The starting design is a nanobody set against a small, largely helical portion of a human Werner syndrome protein variant.

Target sequence: GSSGSSGSSQPVISAQEQETQIVLYGKLVEARQKHANKMDVPPAILATNKILVDMAKMRPTTVENVKRIDGVSEGKAAMLAPLWEVIKHFCQTNSVQTDLFSSTKPQSGPSSG

Starting nanobody: QVQLVETGGGLVQAGGSLRLSCAASGNSPSFVVMGWYRQAPGKQRELVAAIDSDGLALYADSVQGRFTISRDNAKNAVYLQMNSLTPEDTAVYFCNAKRFKGRSSSEFESYWGQGTQVTVSS

Structure prediction before any mutation:
């Protein structure tokens, strides 16, 4: 019989990237709780779990980039500064990239012409 | 100067309802979080409900399903609809509003009303 394609892919992130996101998420949960205690508000008012998951994936480090996460308004963005500082520190310490937002940038593709 | 003015407290029979209102007076900034806290005699103040500028509302377990917090950003006002009241809800209720100073969220200002008494009789 003809060989079937086995190349159907699911989006796959490396085991290293999965562990990075898991560890960073845990640090973000901890930072959220610390900041919520200072403000005497429930932690989810500062950032929902979904926002923290997205922050662990995209790793924003600026107010401009944190506002690109779904559910983050201008007012919410100010609440997130302690969290993106955690991201900065974590990523520096672990030598991993920050600010992983898809953007259209000019980029050298295959040269033609 | 920001002043929060609370209205709507009073005496009500168990099972009844009250609606608390709180509005900022003066030239108030936009608040990032508004909320209601309460303090019964001899007890520490506790959070009742909080609401962010986008309308996400969170509640203490003891009031979940009975109380509804809402806000009107244009009026800089926050409301608490309290249904199915019990004598355990008797307390002074305080309005609170928070804003951040500048772009850093590590520094915030918290504003409190003077409180309004809610008394629920059996």
């Amino acid at each position: 019989g003809s060989s079937g394609s086995s190349g159907s892919s699911q989006p796959v992130i490396s085991a290293q990237e999965q562990e990075t996101q898991i560890v960073l998420y845990g640090k973000l949960v901890e930072a959220r709780q610390k900041h919520a205690n200072k403000m005497d508000v429930p932690p989810a008012i500062l950032a929902t779990n979904k926002i923290l998951v997205d922050m662990a994936k995209m790793r924003p480090t600026t107010v401009e980039n944190v506002k690109r996460i779904d559910g983050v308004s201008e007012g919410k963005a100010a609440m997130l500064a302690p969290l993106w500082e955690v991201i900065k520190h974590f990523c520096q310490t672990n030598s991993v990239q920050t600010d992983l937002f898809s953007s259209t940038k000019p980029q050298s593709g295959p040269s033609s012409g | 100067q920001v002043q929060l003015v609370e209205t709507g407290g009073g005496l009500v029979q168990a099972g009844g309802s009250l609606r608390l209102s709180c509005a900022a007076s003066g030239n108030s900034p936009s608040f990032v979080v508004m909320g209601w806290y309460r303090q019964a005699p001899g007890k520490q103040r506790e959070l009742v409900a909080a609401i962010d500028s986008d309308g996400l509302a969170l509640y203490a377990d003891s009031v979940q399903g009975r109380f509804t917090i809402s806000r009107d950003n244009a009026k800089n006002a926050v409301y608490l609809q309290m249904n199915s009241l019990t004598p355990e809800d008797t307390a002074v209720y305080f309005c609170n509003a928070k804003r951040f100073k500048g772009r850093s969220s590590s520094e915030f200002e918290s504003y409190w009303g003077q409180g309004t008494q809610v008394t629920v009789s059996s």

Each effect described here rests on how a model rates a predicted interface, so structures and outcomes alike are computed, not measured. Residues are numbered sequentially along each chain, without an antibody numbering scheme.

The binder uses its framework and all three variable loops, the CDRs. In CDR1, V32 and V33 rest on target M79. In CDR2, D52 forms a salt bridge with target K76, D54 hydrogen-bonds to target S73, and L58 covers target P42, A44 and I45. In CDR3, K98, F100 and F108 gather around target M39, while S105 meets target P82. From the framework, Y37 hydrogen-bonds to the backbone of target D40, and L47 lies against target P42.

## Step 1: Positions 53, 56 and 58

CDR2 receives S to G at position 53, L to G at position 56 and L to P at position 58. Together they are predicted to be very harmful, and the starting design remains the parent sequence.

The variant cannot be placed reliably, so its contacts are unknown. Removing both leucines takes away nonpolar surface near target A44 and I45, and two glycines and a proline may also alter the loop's shape.

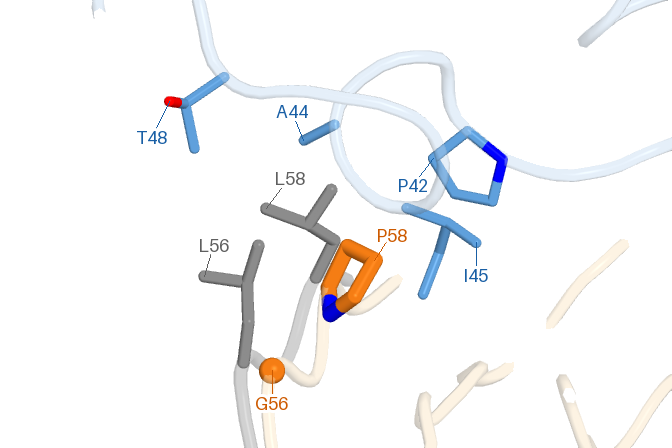
Binder substitutions L to P at position 58 and L to G at position 56 appear with old side chains in gray, new ones in orange, and target P42, A44, I45 and T48 in blue. Only one of the repeated predictions is pictured each time, with dashes for its possible hydrogen bonds; the text counts only contacts that most of the models share.

## Step 2: Positions 53, 54 and 102

The substitutions are S to D at position 53, D to Q at position 54 and, in CDR3, G to K at position 102. This set is predicted to be helpful and is carried forward.

Binder S53 only grazes target S73, whereas D53 hydrogen-bonds to it, as suits a carboxylate beside a serine. Binder Q54 rests against the same serine without the bond D54 made, and K102 just reaches target A78. The hydrogen bond thus moves one position along CDR2, although the gain cannot be assigned to that shift alone.

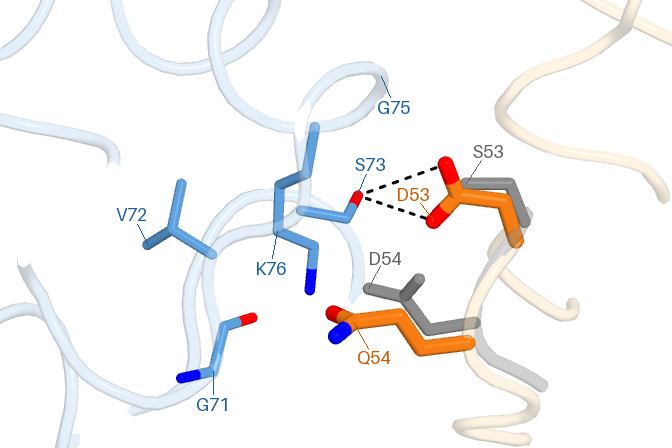
Binder substitutions D to Q at position 54 and S to D at position 53 are shown near target G71, S73 and K76.

## Step 3: Positions 53, 105 and 108

Combining D to T at position 53, S to T at position 105 and F to L at position 108 is predicted to be harmful. The parent sequence stands.

Binder T53 loses the bond to target S73, though Q54 gains bonds to target S73 and the G71 backbone. In CDR3, T105 makes only light contact, and L108 keeps target M39 but loses K38. Binder Y37 and K98 also lose their bonds to the target backbone, so the losses plausibly outweigh the gains.

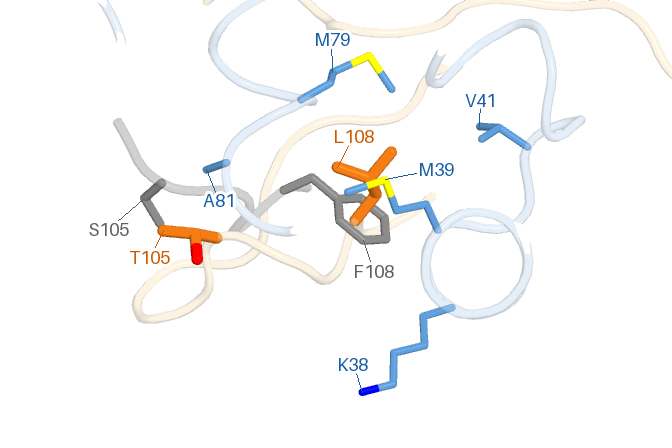
Target K38, M39 and A81 are drawn with binder substitutions F to L at position 108 and S to T at position 105.

## Step 4: Position 106

A single CDR3 substitution, S to L at position 106, is predicted to be harmful and is set aside.

Both side chains lie against target P82. Leucine would seem a reasonable partner for a nonpolar proline ring, and the contacts do not explain why it fares worse here.

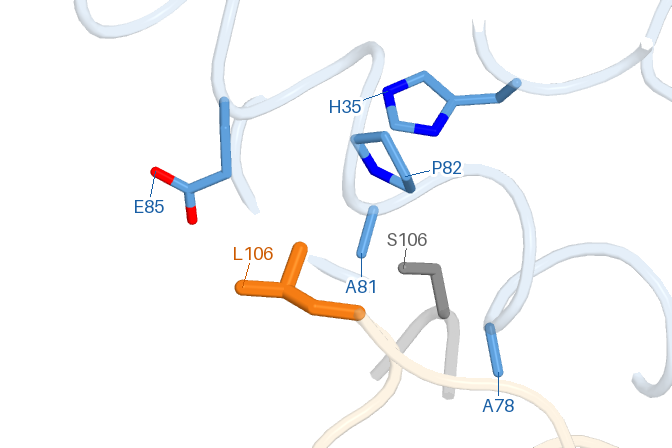
The binder's S to L at position 106 is shown with target A81, P82 and E85.

## Step 5: Positions 52, 106 and 108

Next come D to P at position 52, S to T at position 106 and F to Y at position 108. The combination is predicted to be severely harmful and is dropped.

The nanobody adopts a different pose. Binder P52 meets target Y25 and V29, while T106 and Y108 settle around target F90. Proline cannot replace the salt bridge from binder D52 to target K76, which may contribute to the move. New contacts need not mean a better interface.

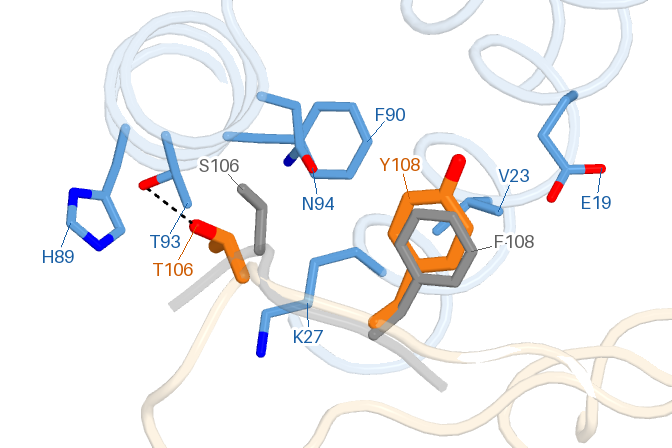
With the old binder laid onto the new pose, S to T at position 106 and F to Y at position 108 appear beside target E19, V23, F90 and T93.

## Step 6: Positions 53, 102 and 105

This step makes D to G at position 53, K to E at position 102 and S to D at position 105. It is predicted to be very harmful, leaving the parent sequence unchanged.

No dependable pose emerges. Glycine removes the side chain that bonds to target S73, and CDR3 becomes more negative near target A78 and A81. Either change could be responsible.

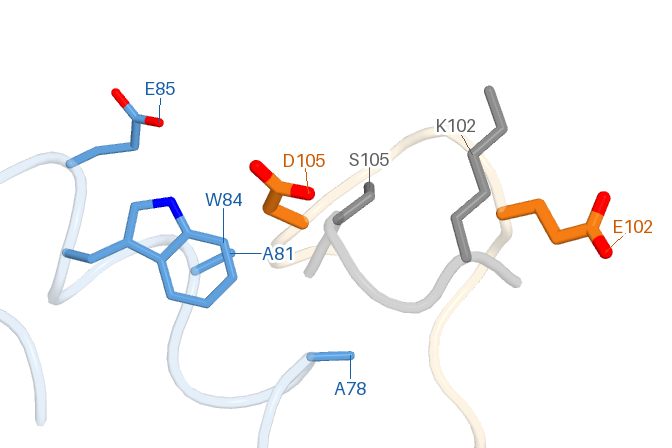
The variant is laid onto the parent's pose, showing S to D at position 105 and K to E at position 102 near target A78, A81, W84 and E85.

## Step 7: Position 53

On its own, D to G at position 53 is predicted to be strongly harmful, so D53 stays.

Again the binder cannot be placed with confidence, showing that the acidic substitutions of step 6 are not needed for such a loss. Likely causes are the missing bond to target S73, a more flexible CDR2, or both.

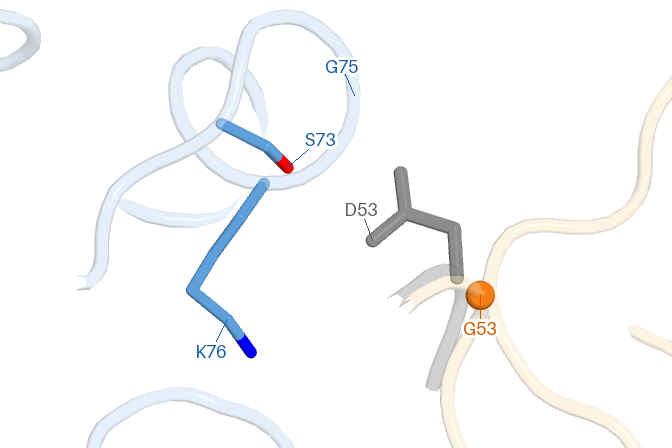
Target S73, G75 and K76 are shown beside the binder's D to G at position 53.

## Step 8: Positions 33, 100 and 108

Here V to F at position 33 joins F to I at position 100 and F to S at position 108. These are predicted to be harmful and are not kept.

In CDR1, F33 retains target I45 and M79 and adds M39, L46 and K76. In CDR3, however, I100 loses target M39 and S108 only brushes it. An aromatic ring gained in one loop apparently does not repay two removed from another.

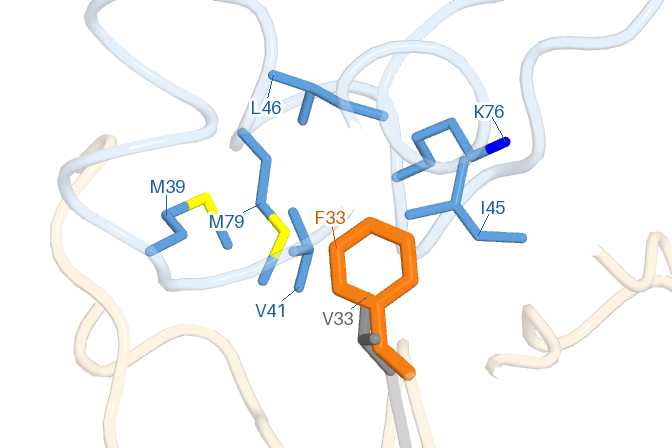
The binder's V to F at position 33 is shown among target M39, I45, L46, K76 and M79.

## Step 9: Position 56

In CDR2, L to R at position 56 is predicted to be very harmful, and the parent sequence is retained.

Leucine lightly touches target A44, I45, T48 and K76, while arginine hydrogen-bonds to the backbone of target A44. These contacts do not account for so large a loss, though drawing a charged group out of water can cost more than a hydrogen bond returns.

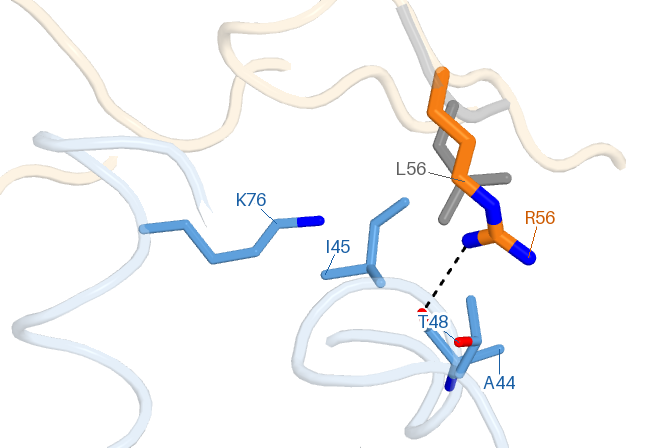
Target A44, I45, T48 and K76 are drawn around the binder's L to R at position 56.

## Step 10: Positions 56, 58 and 108

Now L to R at position 56 comes with L to A at position 58 and F to E at position 108. The trio is predicted to be helpful and enters the parent sequence.

Binder R56 now lies on target T48, despite the nearby positive charge of target K76. The smaller A58 keeps target P42 and I45, E108 only skims target M39, and binder V32 shifts from target M79 to K76. Since arginine alone is predicted to be very harmful, its neighbors in the sequence or structure evidently matter. Alanine may give it room, but the change at position 108 could also contribute.

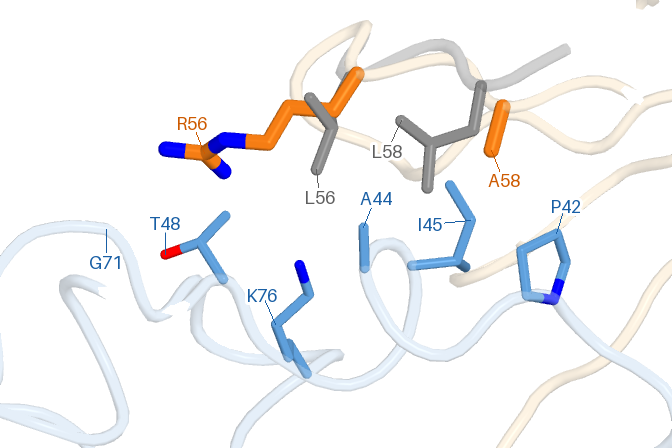
Binder substitutions L to A at position 58 and L to R at position 56 appear with target P42, I45, T48 and K76.

## Step 11: Position 32

The CDR1 substitution V to Y at position 32 is predicted to be severely harmful and is discarded.

Valine sits against G75 and K76 in a target helix, whereas the tyrosine variant has no reliable placement. A glycine lets a partner approach closely, so there may be too little room for a large ring.

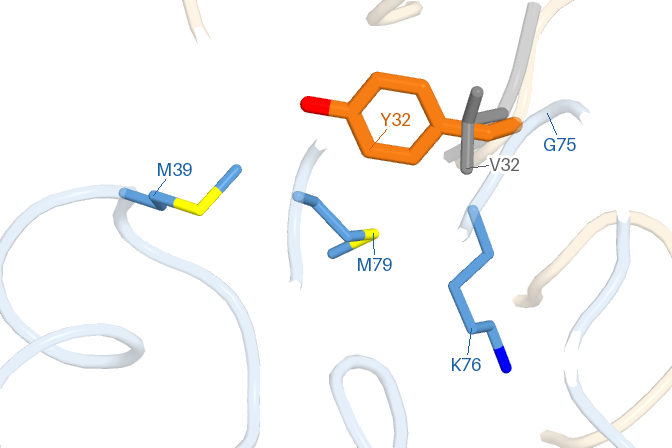
The binder's V to Y at position 32 is shown near target G75, K76 and M79.

## Step 12: Position 101

In CDR3, K to R at position 101 is predicted to be helpful, and the parent sequence takes it up.

Lysine has no consistent target contact, and arginine only brushes target A78. The charge is unchanged, and so faint a contact does not clearly explain the gain.

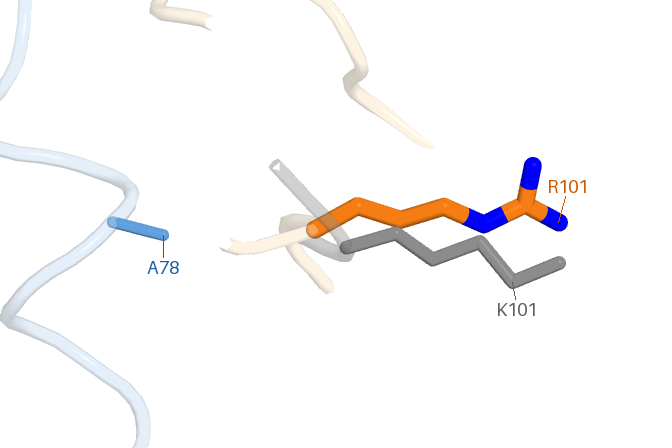
Target A78 is drawn beside the binder's K to R at position 101.

## Step 13: Positions 53, 56 and 100

The substitutions D to A at position 53, R to E at position 56 and F to T at position 100 are predicted to be very harmful together. None is kept.

Binder A53 loses the bond to target S73, and E56 retains only a light touch on target I45 and T48. Binder T100 bonds to the backbone of target G75 but gives up M39 and M79. A small polar residue probably covers these methionines poorly, though its share of the loss is unknown.

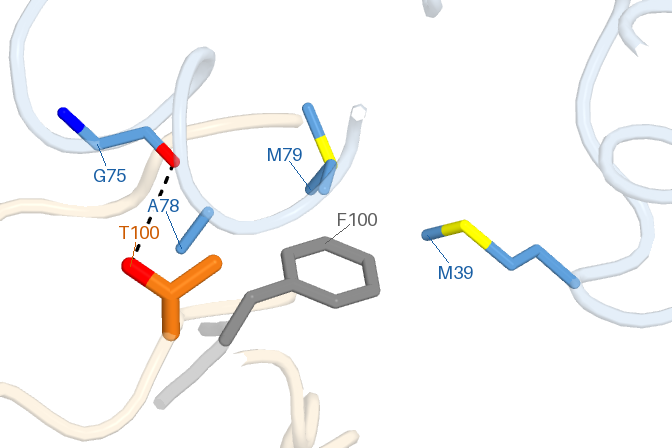
The binder's F to T at position 100 appears with target M39, G75, A78 and M79.

## Step 14: Positions 54, 58 and 102

Three starting residues return through Q to D at position 54, A to L at position 58 and K to G at position 102. The reversal is predicted to be strongly harmful, so the parent sequence holds.

In the current parent, K102 forms a salt bridge with target E74, which glycine cannot make. Binder D54 scarcely reaches target S73. Binder L58 regains target A44 but restores the pairing with R56 seen in step 9, which suggests, without proving, that these two residues suit each other poorly.

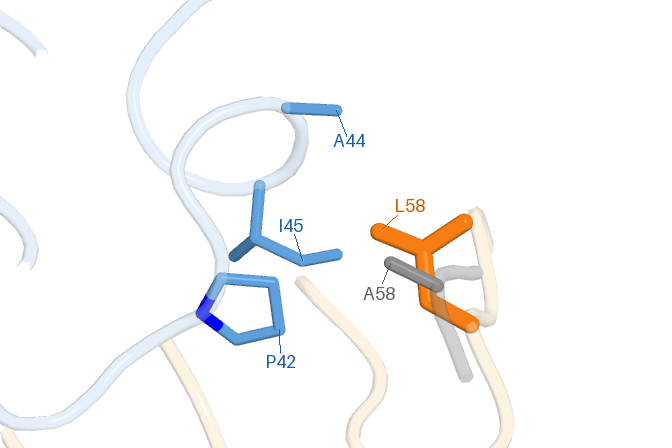
Target P42, A44 and I45 are shown with the binder's A to L at position 58.

## Step 15: Positions 32, 52 and 105

Each CDR changes, with V to P at position 32, D to F at position 52 and S to G at position 105. The result is predicted to be very harmful and is not carried forward.

The pose is too uncertain to read. Binder V32 and D52 both contact target K76 in the parent, whereas S105 has no steady partner, so disruption around that lysine, including loss of its salt bridge, is a plausible cause.

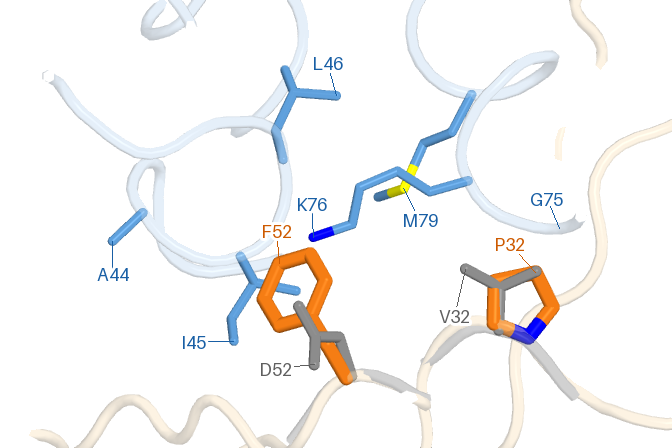
Laid onto the parent's pose, the variant shows D to F at position 52 and V to P at position 32 near target I45, G75, K76 and M79.

## Step 16: Positions 57, 100 and 106

This step combines A to T at position 57, F to Y at position 100 and S to L at position 106. It is predicted to be helpful and gives a new parent sequence.

Binder T57, like alanine, only grazes target I45, and Y100 preserves the aromatic contact with target M39, A78 and M79. Binder L106 reaches target P82, which S106 no longer contacts in this parent, unlike in step 4. Elsewhere, binder R56 gains target G71, and K102 gains target A81 while losing its salt bridge to E74. No single substitution can be credited.

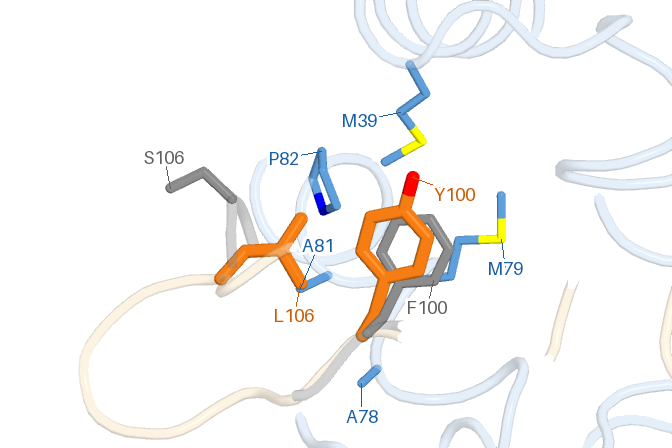
Binder substitutions F to Y at position 100 and S to L at position 106 appear with target M39, A78, M79 and P82.

## Step 17: Positions 100, 101 and 106

CDR3 receives Y to M at position 100, R to Y at position 101 and L to D at position 106. These are predicted to be harmful, and the parent sequence stays.

Binder M100 keeps target A78 and M79 but loses M39, while Y101 and D106 make no lasting contact. Reduced nonpolar coverage of target M39 and P82 may explain the decline.

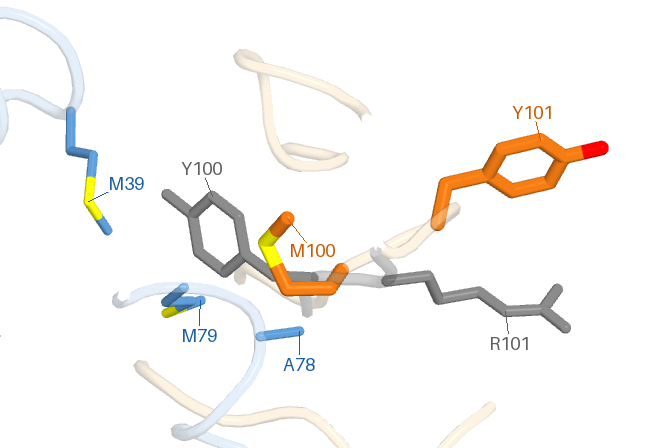
Target M39, A78 and M79 are drawn with binder substitutions Y to M at position 100 and R to Y at position 101.

## The resulting design

The best design comes from step 16 and carries the substitutions of steps 2, 10, 12 and 16. Its interface is predicted with confidence and rated far above the starting one.

Final sequence: QVQLVETGGGLVQAGGSLRLSCAASGNSPSFVVMGWYRQAPGKQRELVAAIDDQGRTAYADSVQGRFTISRDNAKNAVYLQMNSLTPEDTAVYFCNAKRYRKRSSLEEESYWGQGTQVTVSS

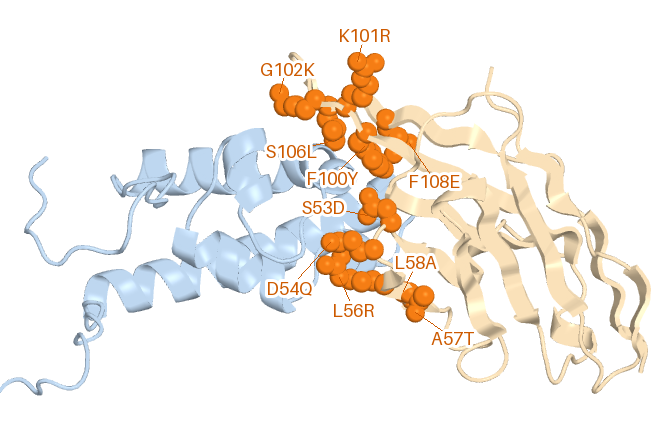
The whole final complex shows the target in pale blue and the binder in pale orange, with side chains that differ from the start as orange spheres.

## What this target wants from a binder

The predictions favor nonpolar coverage of target M39, A78 and M79 by an aromatic residue, F or Y, at binder position 100. Every nonaromatic replacement loses M39, though each comes with other substitutions. Compact valines at binder positions 32 and 33 cover target G75, K76, I45 and M79. Binder Y37 and K98 bond to the target backbone at D40 and M39, and binder L47 rests on target P42.

In CDR2, the favored designs have aspartates at positions 52 and 53, facing target K76 and S73 respectively, with Q54 alongside. Binder R56 is favored together with A58 and E108, and L106 together with T57 and Y100, although each is predicted to be harmful when introduced alone into an earlier parent. Arginine is preferred to lysine at binder position 101, and both sets that remove binder K102 fare much worse.

The predictions argue most directly against glycine at binder position 53, tyrosine at position 32, and R56 while L58 remains. With less certainty, because the substitutions come in groups, they also argue against giving up the aspartate at position 52 or the aromatic ring at position 100.